Mutating a nanobody against a Bdellovibrio bacteriovorus RNA-binding protein

The target was an RNA-binding protein from Bdellovibrio bacteriovorus, possibly just one domain of it: MLAENMTQDADIRDRLAKVLESVIQEMTSCYEQVEVTFAAGDKTTVYKVTVPQEFRGKLIGSQGKNITSLRNIIGAMAGNHGFRAIIELVI

The starting nanobody, numbered sequentially rather than by an antibody scheme: EVQLVESGGGQVETGGSLRLSCQASGSTIEKYLLAWFRQRPGKEREFVATIWPDDGDTTYGSSVKGRFTISRDNAKSTVYLQMNSLKPEDTAVYYCYAQWGWLTSWGQGTQVTVSS

Here is the predicted structure of the unmutated complex.
Amino acid sequence: MLAENMTQDADIRDRLAKVLESVIQEMTSCYEQVEVTFAAGDKTTVYKVTVPQEFRGKLIGSQGKNITSLRNIIGAMAGNHGFRAIIELVI
Amino acid sequence: EVQLVESGGGQVETGGSLRLSCQASGSTIEKYLLAWFRQRPGKEREFVATIWPDDGDTTYGSSVKGRFTISRDNAKSTVYLQMNSLKPEDTAVYYCYAQWGWLTSWGQGTQVTVSS
């Protein structure tokens, strides 16, 4: 067992990916086909979000309200942990 | 919404340099999160570099930090990627990306090929 400091950022990034997945599931009522993966750089993590096409409107929301809220919330959480986050919607 | 067109790709030998440009039209770029991504053959698209709009900070993917520099010229509505010390592993299609609020735009991509 050696994963303390070296994997701490990965653990945090993975925990935020799970938070993001759960929020998207509840926001869209799509529970089975939401996928969130991530890739980390030096101070930025990109969360790649895939949902089926029929749920993308609910994810974006009226005038982008939902996706903007997600970006703000995840951004604040990432900032509290010392990194920045991009949410990329994969088509 | 903003439209993005990349240019400056091409073929270069290992150790060489290239500068990519991304011309934005339809809006000014000063408030946008601006980034470069790339897609290497057979791989998923990956993050390369970002300029953050709030403080102008730049951040990089681990494989390019120290070799690549992102910059912008707001007066010309242009984003740049200076790529130095190029390696065959940098061979990819490079995409310009812009985000403001919920609006996002991708460029069409420009091919960079680094030969041995």

All structures and binding outcomes here were predicted from computer models of the interface, not measured.

1. The first variant was D54A, in CDR2, where the aspartate formed a salt bridge with target R84. The predicted call was reduced binding relative to the starting design, which remained the running best. Alanine made no lasting contact, and binder W102 also lost touch with target I60. Removing a negative charge beside the arginine was the likely cost.

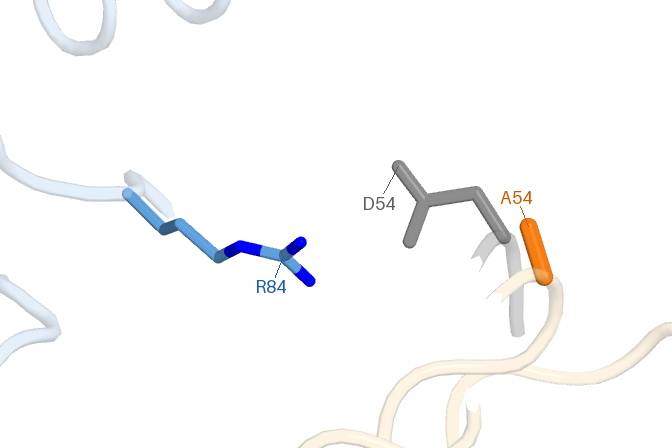
D54A beside target R84, with the old side chain in gray, the new one in orange and target residues in blue. In every panel, a dashed line is a polar contact in that particular model; the text goes by what most predictions agree on, which may be fewer bonds.

2. T50F replaced a CDR2 threonine that only grazed target I86. Introducing it sharply lowered predicted affinity, so it was dropped. No reliable binding arrangement emerged, leaving no new contacts to inspect. A phenyl ring may have been too large for the space.

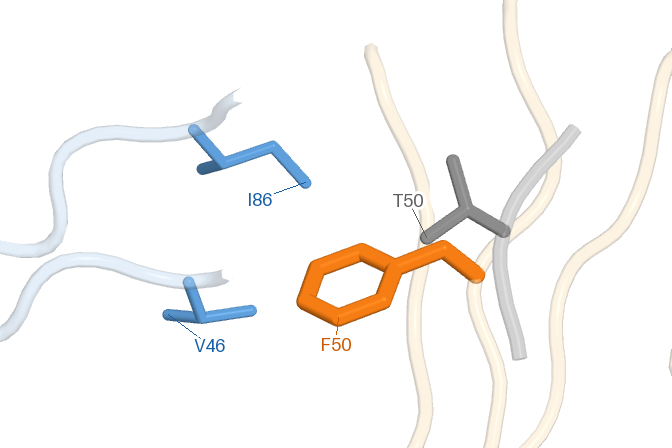
T50F with target V46 and I86.

3. W52D changed a CDR2 tryptophan that rested against target T44, R84 and I86. The variant showed a large predicted affinity loss and was discarded. The model could not place it with any certainty. Aspartate might in principle pair with R84, but it probably could not replace a broad ring covering three residues.

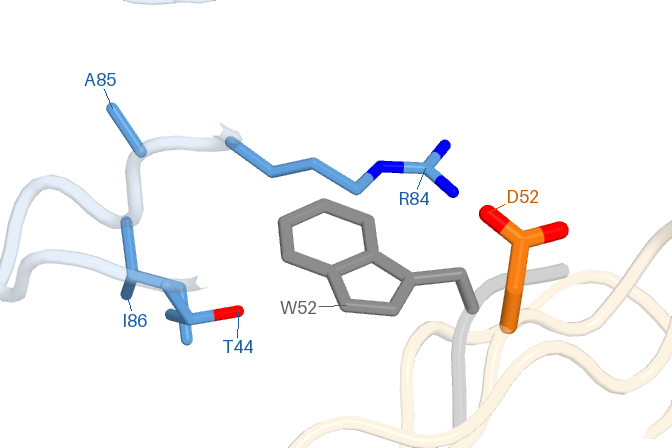
W52D laid onto the earlier design's pose, with target T44, R84, A85 and I86.

4. Next came D57E, at a CDR2 aspartate that was salt-bridged to target K43. This was predicted to enhance binding and became the running best. Glutamate kept that bridge, lay against K43 and added a second bridge to target R84. Its extra methylene apparently let one carboxylate reach both positive side chains.

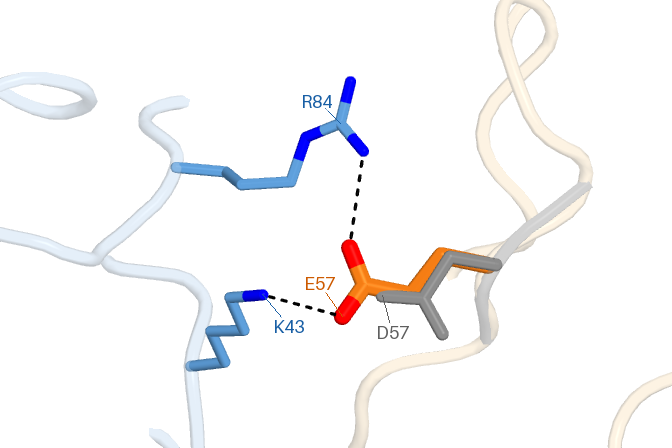
D57E with target K43 and R84.

5. W102T altered a CDR3 tryptophan that touched target I60, Q63 and G64 and hydrogen-bonded to the Q63 backbone. The mutation lowered predicted affinity and was not kept. Threonine held on to G64 alone. It was probably too short to supply either the hydrogen bond or the cover over I60.

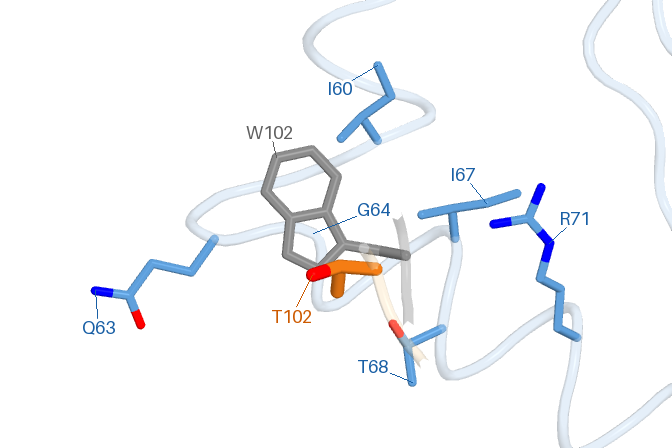
W102T with target I60, Q63, G64, I67, T68 and R71.

6. In T59I, the original CDR2 threonine leaned on target K43 and hydrogen-bonded to target T44. The result was a large predicted loss, leaving the running best unchanged. The complex had no dependable modelled structure. Isoleucine is branched like threonine but bulkier and has no hydroxyl, so the missing hydrogen bond, crowding or both could have been responsible.

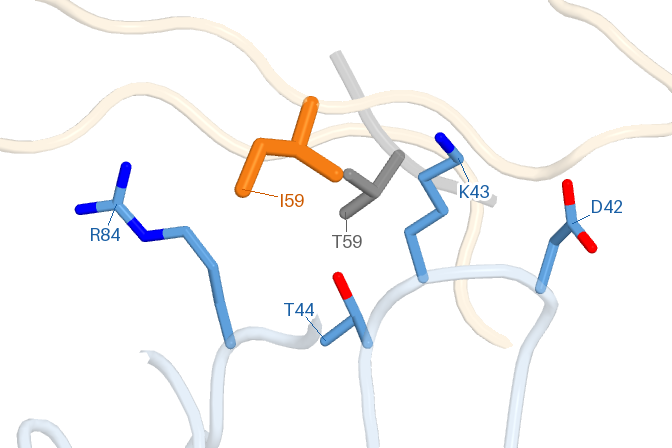
T59I with target D42, K43, T44 and R84.

7. Y97R was tried at the base of CDR3, where tyrosine just brushed target R71, I86 and I87. The prediction was much weaker binding, and the mutation was rejected. No convincing docked arrangement was found. A positive charge near R71 could have been unfavorable, but so could losing the aromatic ring, and such faint original contacts did not settle the cause.

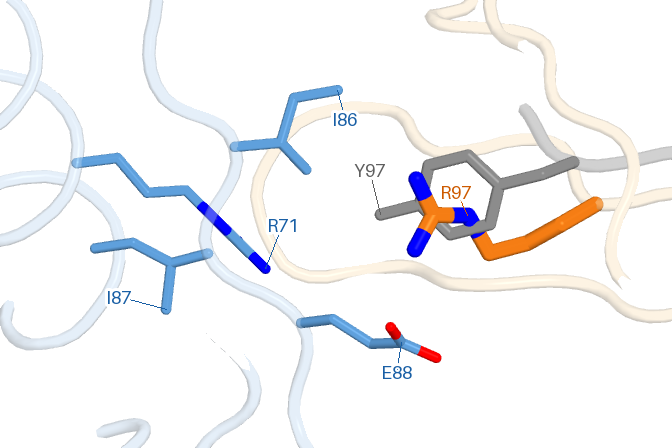
Y97R with target R71, I86, I87 and E88.

8. W52E returned to the CDR2 tryptophan, which in the running best hydrogen-bonded to target T44 as well as contacting T44, R84 and I86. Introducing glutamate greatly lowered predicted affinity, so tryptophan stayed. The variant's placement on the target was uncertain. A longer acid did not rescue the position, suggesting that it needed the ring's surface and perhaps its NH donor.

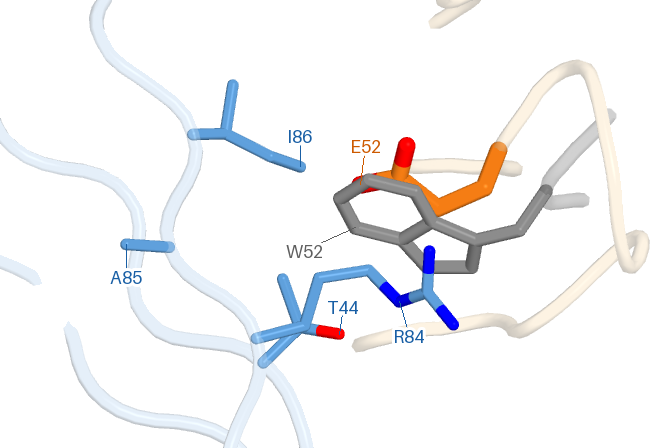
W52E with target T44, R84, A85 and I86.

9. W102I replaced the CDR3 ring that met target I60, Q63 and G64 and bonded to the Q63 backbone. This variant gave a predicted affinity loss and was set aside. Like threonine, isoleucine touched only G64, and binder R45 also lost a backbone hydrogen bond with target K48. Hydrophobicity alone seemed insufficient, since isoleucine neither reached I60 nor offered a side-chain donor to Q63.

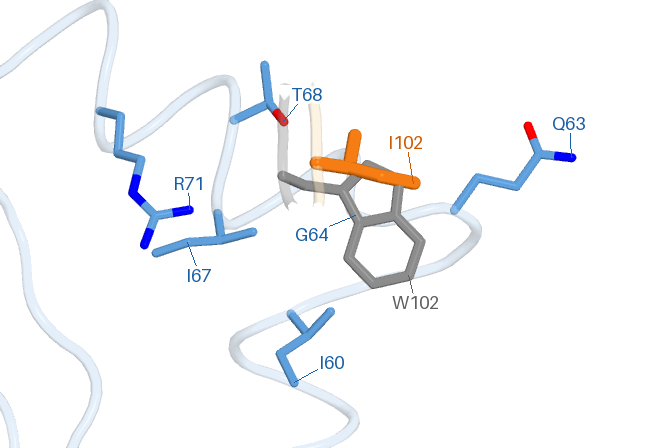
W102I with target I60, Q63, G64, I67, T68 and R71.

10. Q99W targeted a CDR3 glutamine that lay against target R71. The predicted call was greatly reduced binding, so it was not carried forward. Tryptophan touched R71 and added target I86, but binder E57 no longer nestled against target K43, and binder W102 lost target I60. The bulky ring may have gained its contact by shifting the rest of the interface.

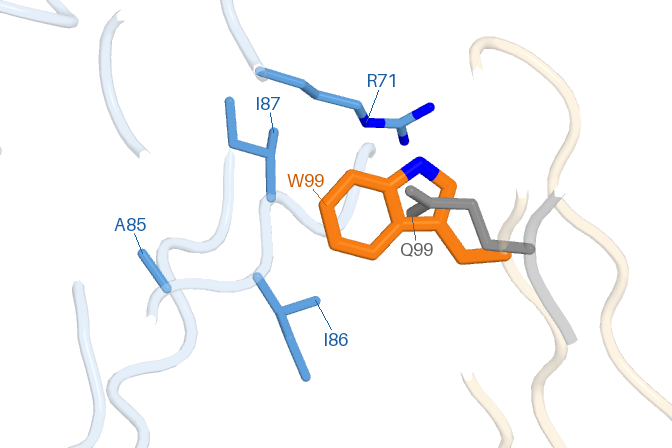
Q99W with target R71, A85, I86 and I87.

11. D55W swapped out another CDR2 aspartate that paired with target R84. It lowered predicted affinity by a wide margin and was dropped. Tryptophan found no stable partner. Binder E57 also lost both its close fit and its salt bridge with target K43, and binder W102 left target I60. Together with D54A, this suggested that the loop's acids worked as a group around R84, although the added bulk may have hurt too.

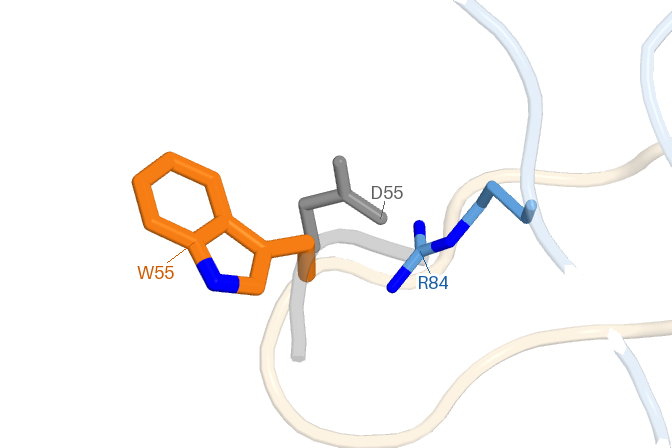
D55W with target R84.

12. Y97Q revisited the CDR3 tyrosine that sat at the fringe of target R71, I86 and I87. The variant brought a large predicted loss, and tyrosine was retained. Again the model gave no trustworthy complex. Because glutamine is neutral, charge repulsion could not explain both substitutions here. The ring may instead have filled space or supported CDR3 in a way its light target contacts did not reveal.

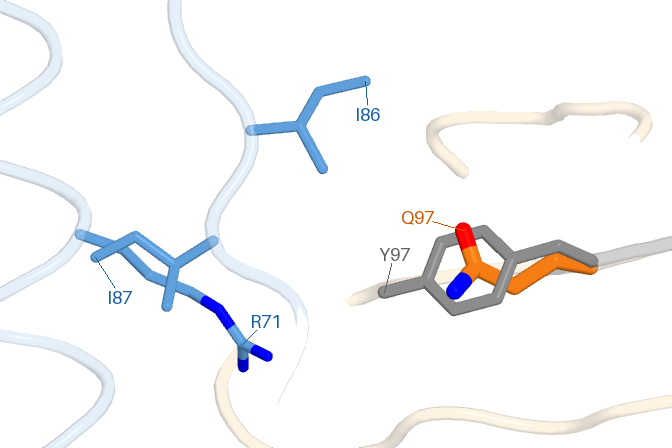
Y97Q with target R71, I86 and I87.

13. Then came Q99E, at the CDR3 glutamine resting on target R71. It was predicted to enhance binding and joined D57E in the running best. Glutamate preserved the contact and added a salt bridge to R71. Being almost the same shape as glutamine, it probably supplied a complementary charge without disturbing the fit.

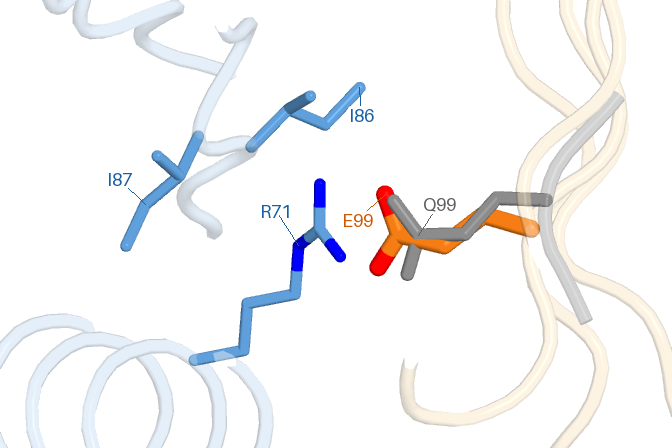
Q99E with target R71, I86 and I87.

14. W52D was tried again, now alongside E57 and E99, with the tryptophan still covering target T44, R84 and I86 and hydrogen-bonding to T44. It cut predicted affinity steeply and was discarded. As before, no binding mode could be assigned reliably. The salt bridges gained elsewhere apparently could not make up for the ring.

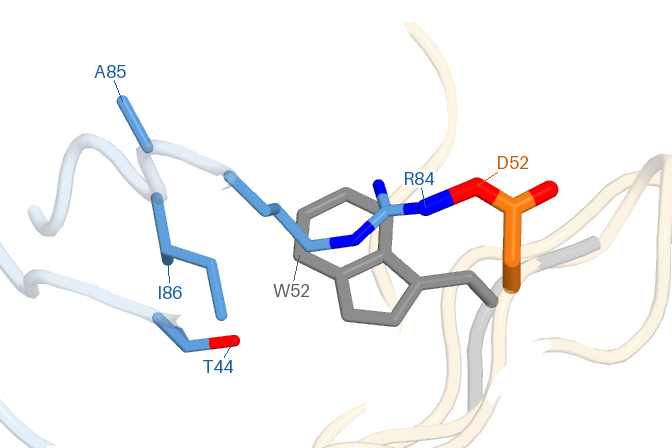
W52D with target T44, R84, A85 and I86.

15. T104W changed a CDR3 threonine that had only glancing contact with target R71. The variant delivered a predicted affinity gain and became the running best. Tryptophan settled against target I60, L89 and I91. A backbone hydrogen bond with R71 passed from binder G101 to W102, while binder T59 stopped leaning on target K43. Covering a hydrophobic patch that threonine had left unused was the likely benefit.

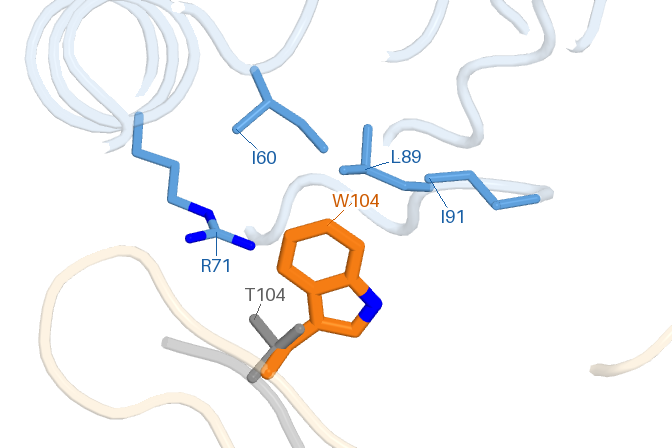
T104W with target I60, R71, L89 and I91.

16. E99D shortened the CDR3 glutamate that both lay along target R71 and formed a salt bridge with it. The predicted call was far weaker binding, so glutamate stayed. Aspartate kept the bridge but lost the snug contact. Binder W102 gave up target I60 and its hydrogen bonds with Q63 and R71. New contacts from binder F47, T59 and G101, to target I86, K43 and R71 respectively, did not compensate. The shorter acid may have pulled CDR3 out of position to reach the arginine.

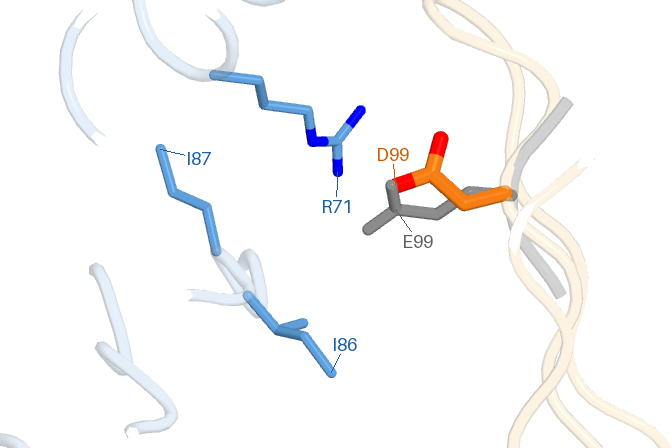
E99D with target R71, I86 and I87.

17. W102N replaced the tryptophan that contacted target I60, Q63 and G64, bonded to the Q63 backbone and made a backbone hydrogen bond with R71. Introducing it left predicted affinity about the same, and the running best kept W102. Asparagine preserved the Q63 bond and G64 contact and added a backbone hydrogen bond with target T68, while binder G101 took over the bond with R71. Unlike threonine and isoleucine, it satisfied Q63, so that bond may have mattered more than size. However, only this substitution was made with binder W104 already covering I60, which could also have made the ring dispensable.

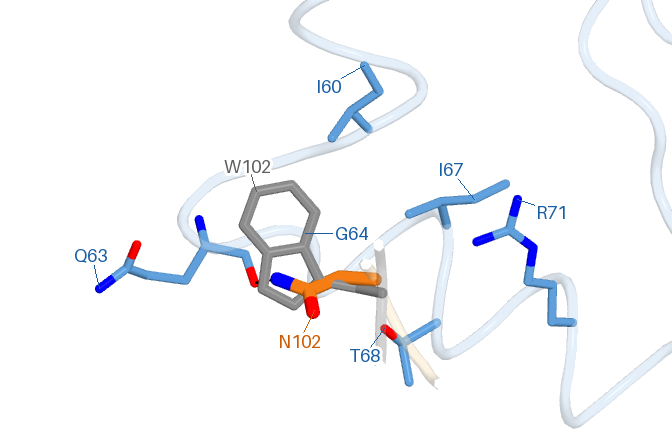
W102N with target I60, Q63, G64, I67, T68 and R71.

The best design overall carried D57E, Q99E and T104W. It had a confidently modelled interface and was predicted to bind far better than the start: EVQLVESGGGQVETGGSLRLSCQASGSTIEKYLLAWFRQRPGKEREFVATIWPDDGETTYGSSVKGRFTISRDNAKSTVYLQMNSLKPEDTAVYYCYAEWGWLWSWGQGTQVTVSS

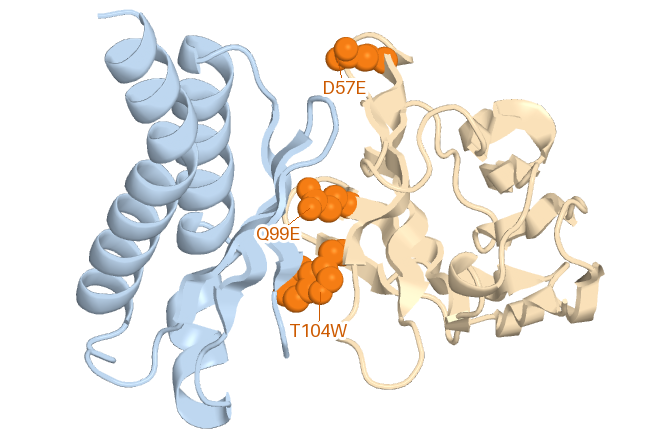
The final complex, with the target in pale blue, the binder in pale orange and the side chains that differ from the start as orange spheres.

For this target, the predictions favored acids of the right length facing its basic residues. That meant binder D54, D55 and E57 around target R84, with E57 also reaching K43, and glutamate at binder position 99 against target R71. They also favored tryptophan at binder 52 over target T44, R84 and I86, and at binder 104 over the I60, L89 and I91 patch. Binder 102 did best with a side chain that hydrogen-bonded to the target's Q63 backbone, either tryptophan or, with W104 present, asparagine.

Binder T50, T59 and Y97 were best left alone among the options tried, even though T50 and Y97 initially made little contact. Framework residues such as F37, E44, R45, F47, Y60, K65 and W106 also met the target but were never varied. The predictions argued against removing the CDR2 acids, shortening E57 or E99, putting large rings at 50, 55 or 99, using threonine or isoleucine at 102, and trading the aromatics at 52 or 97 for charged or polar side chains.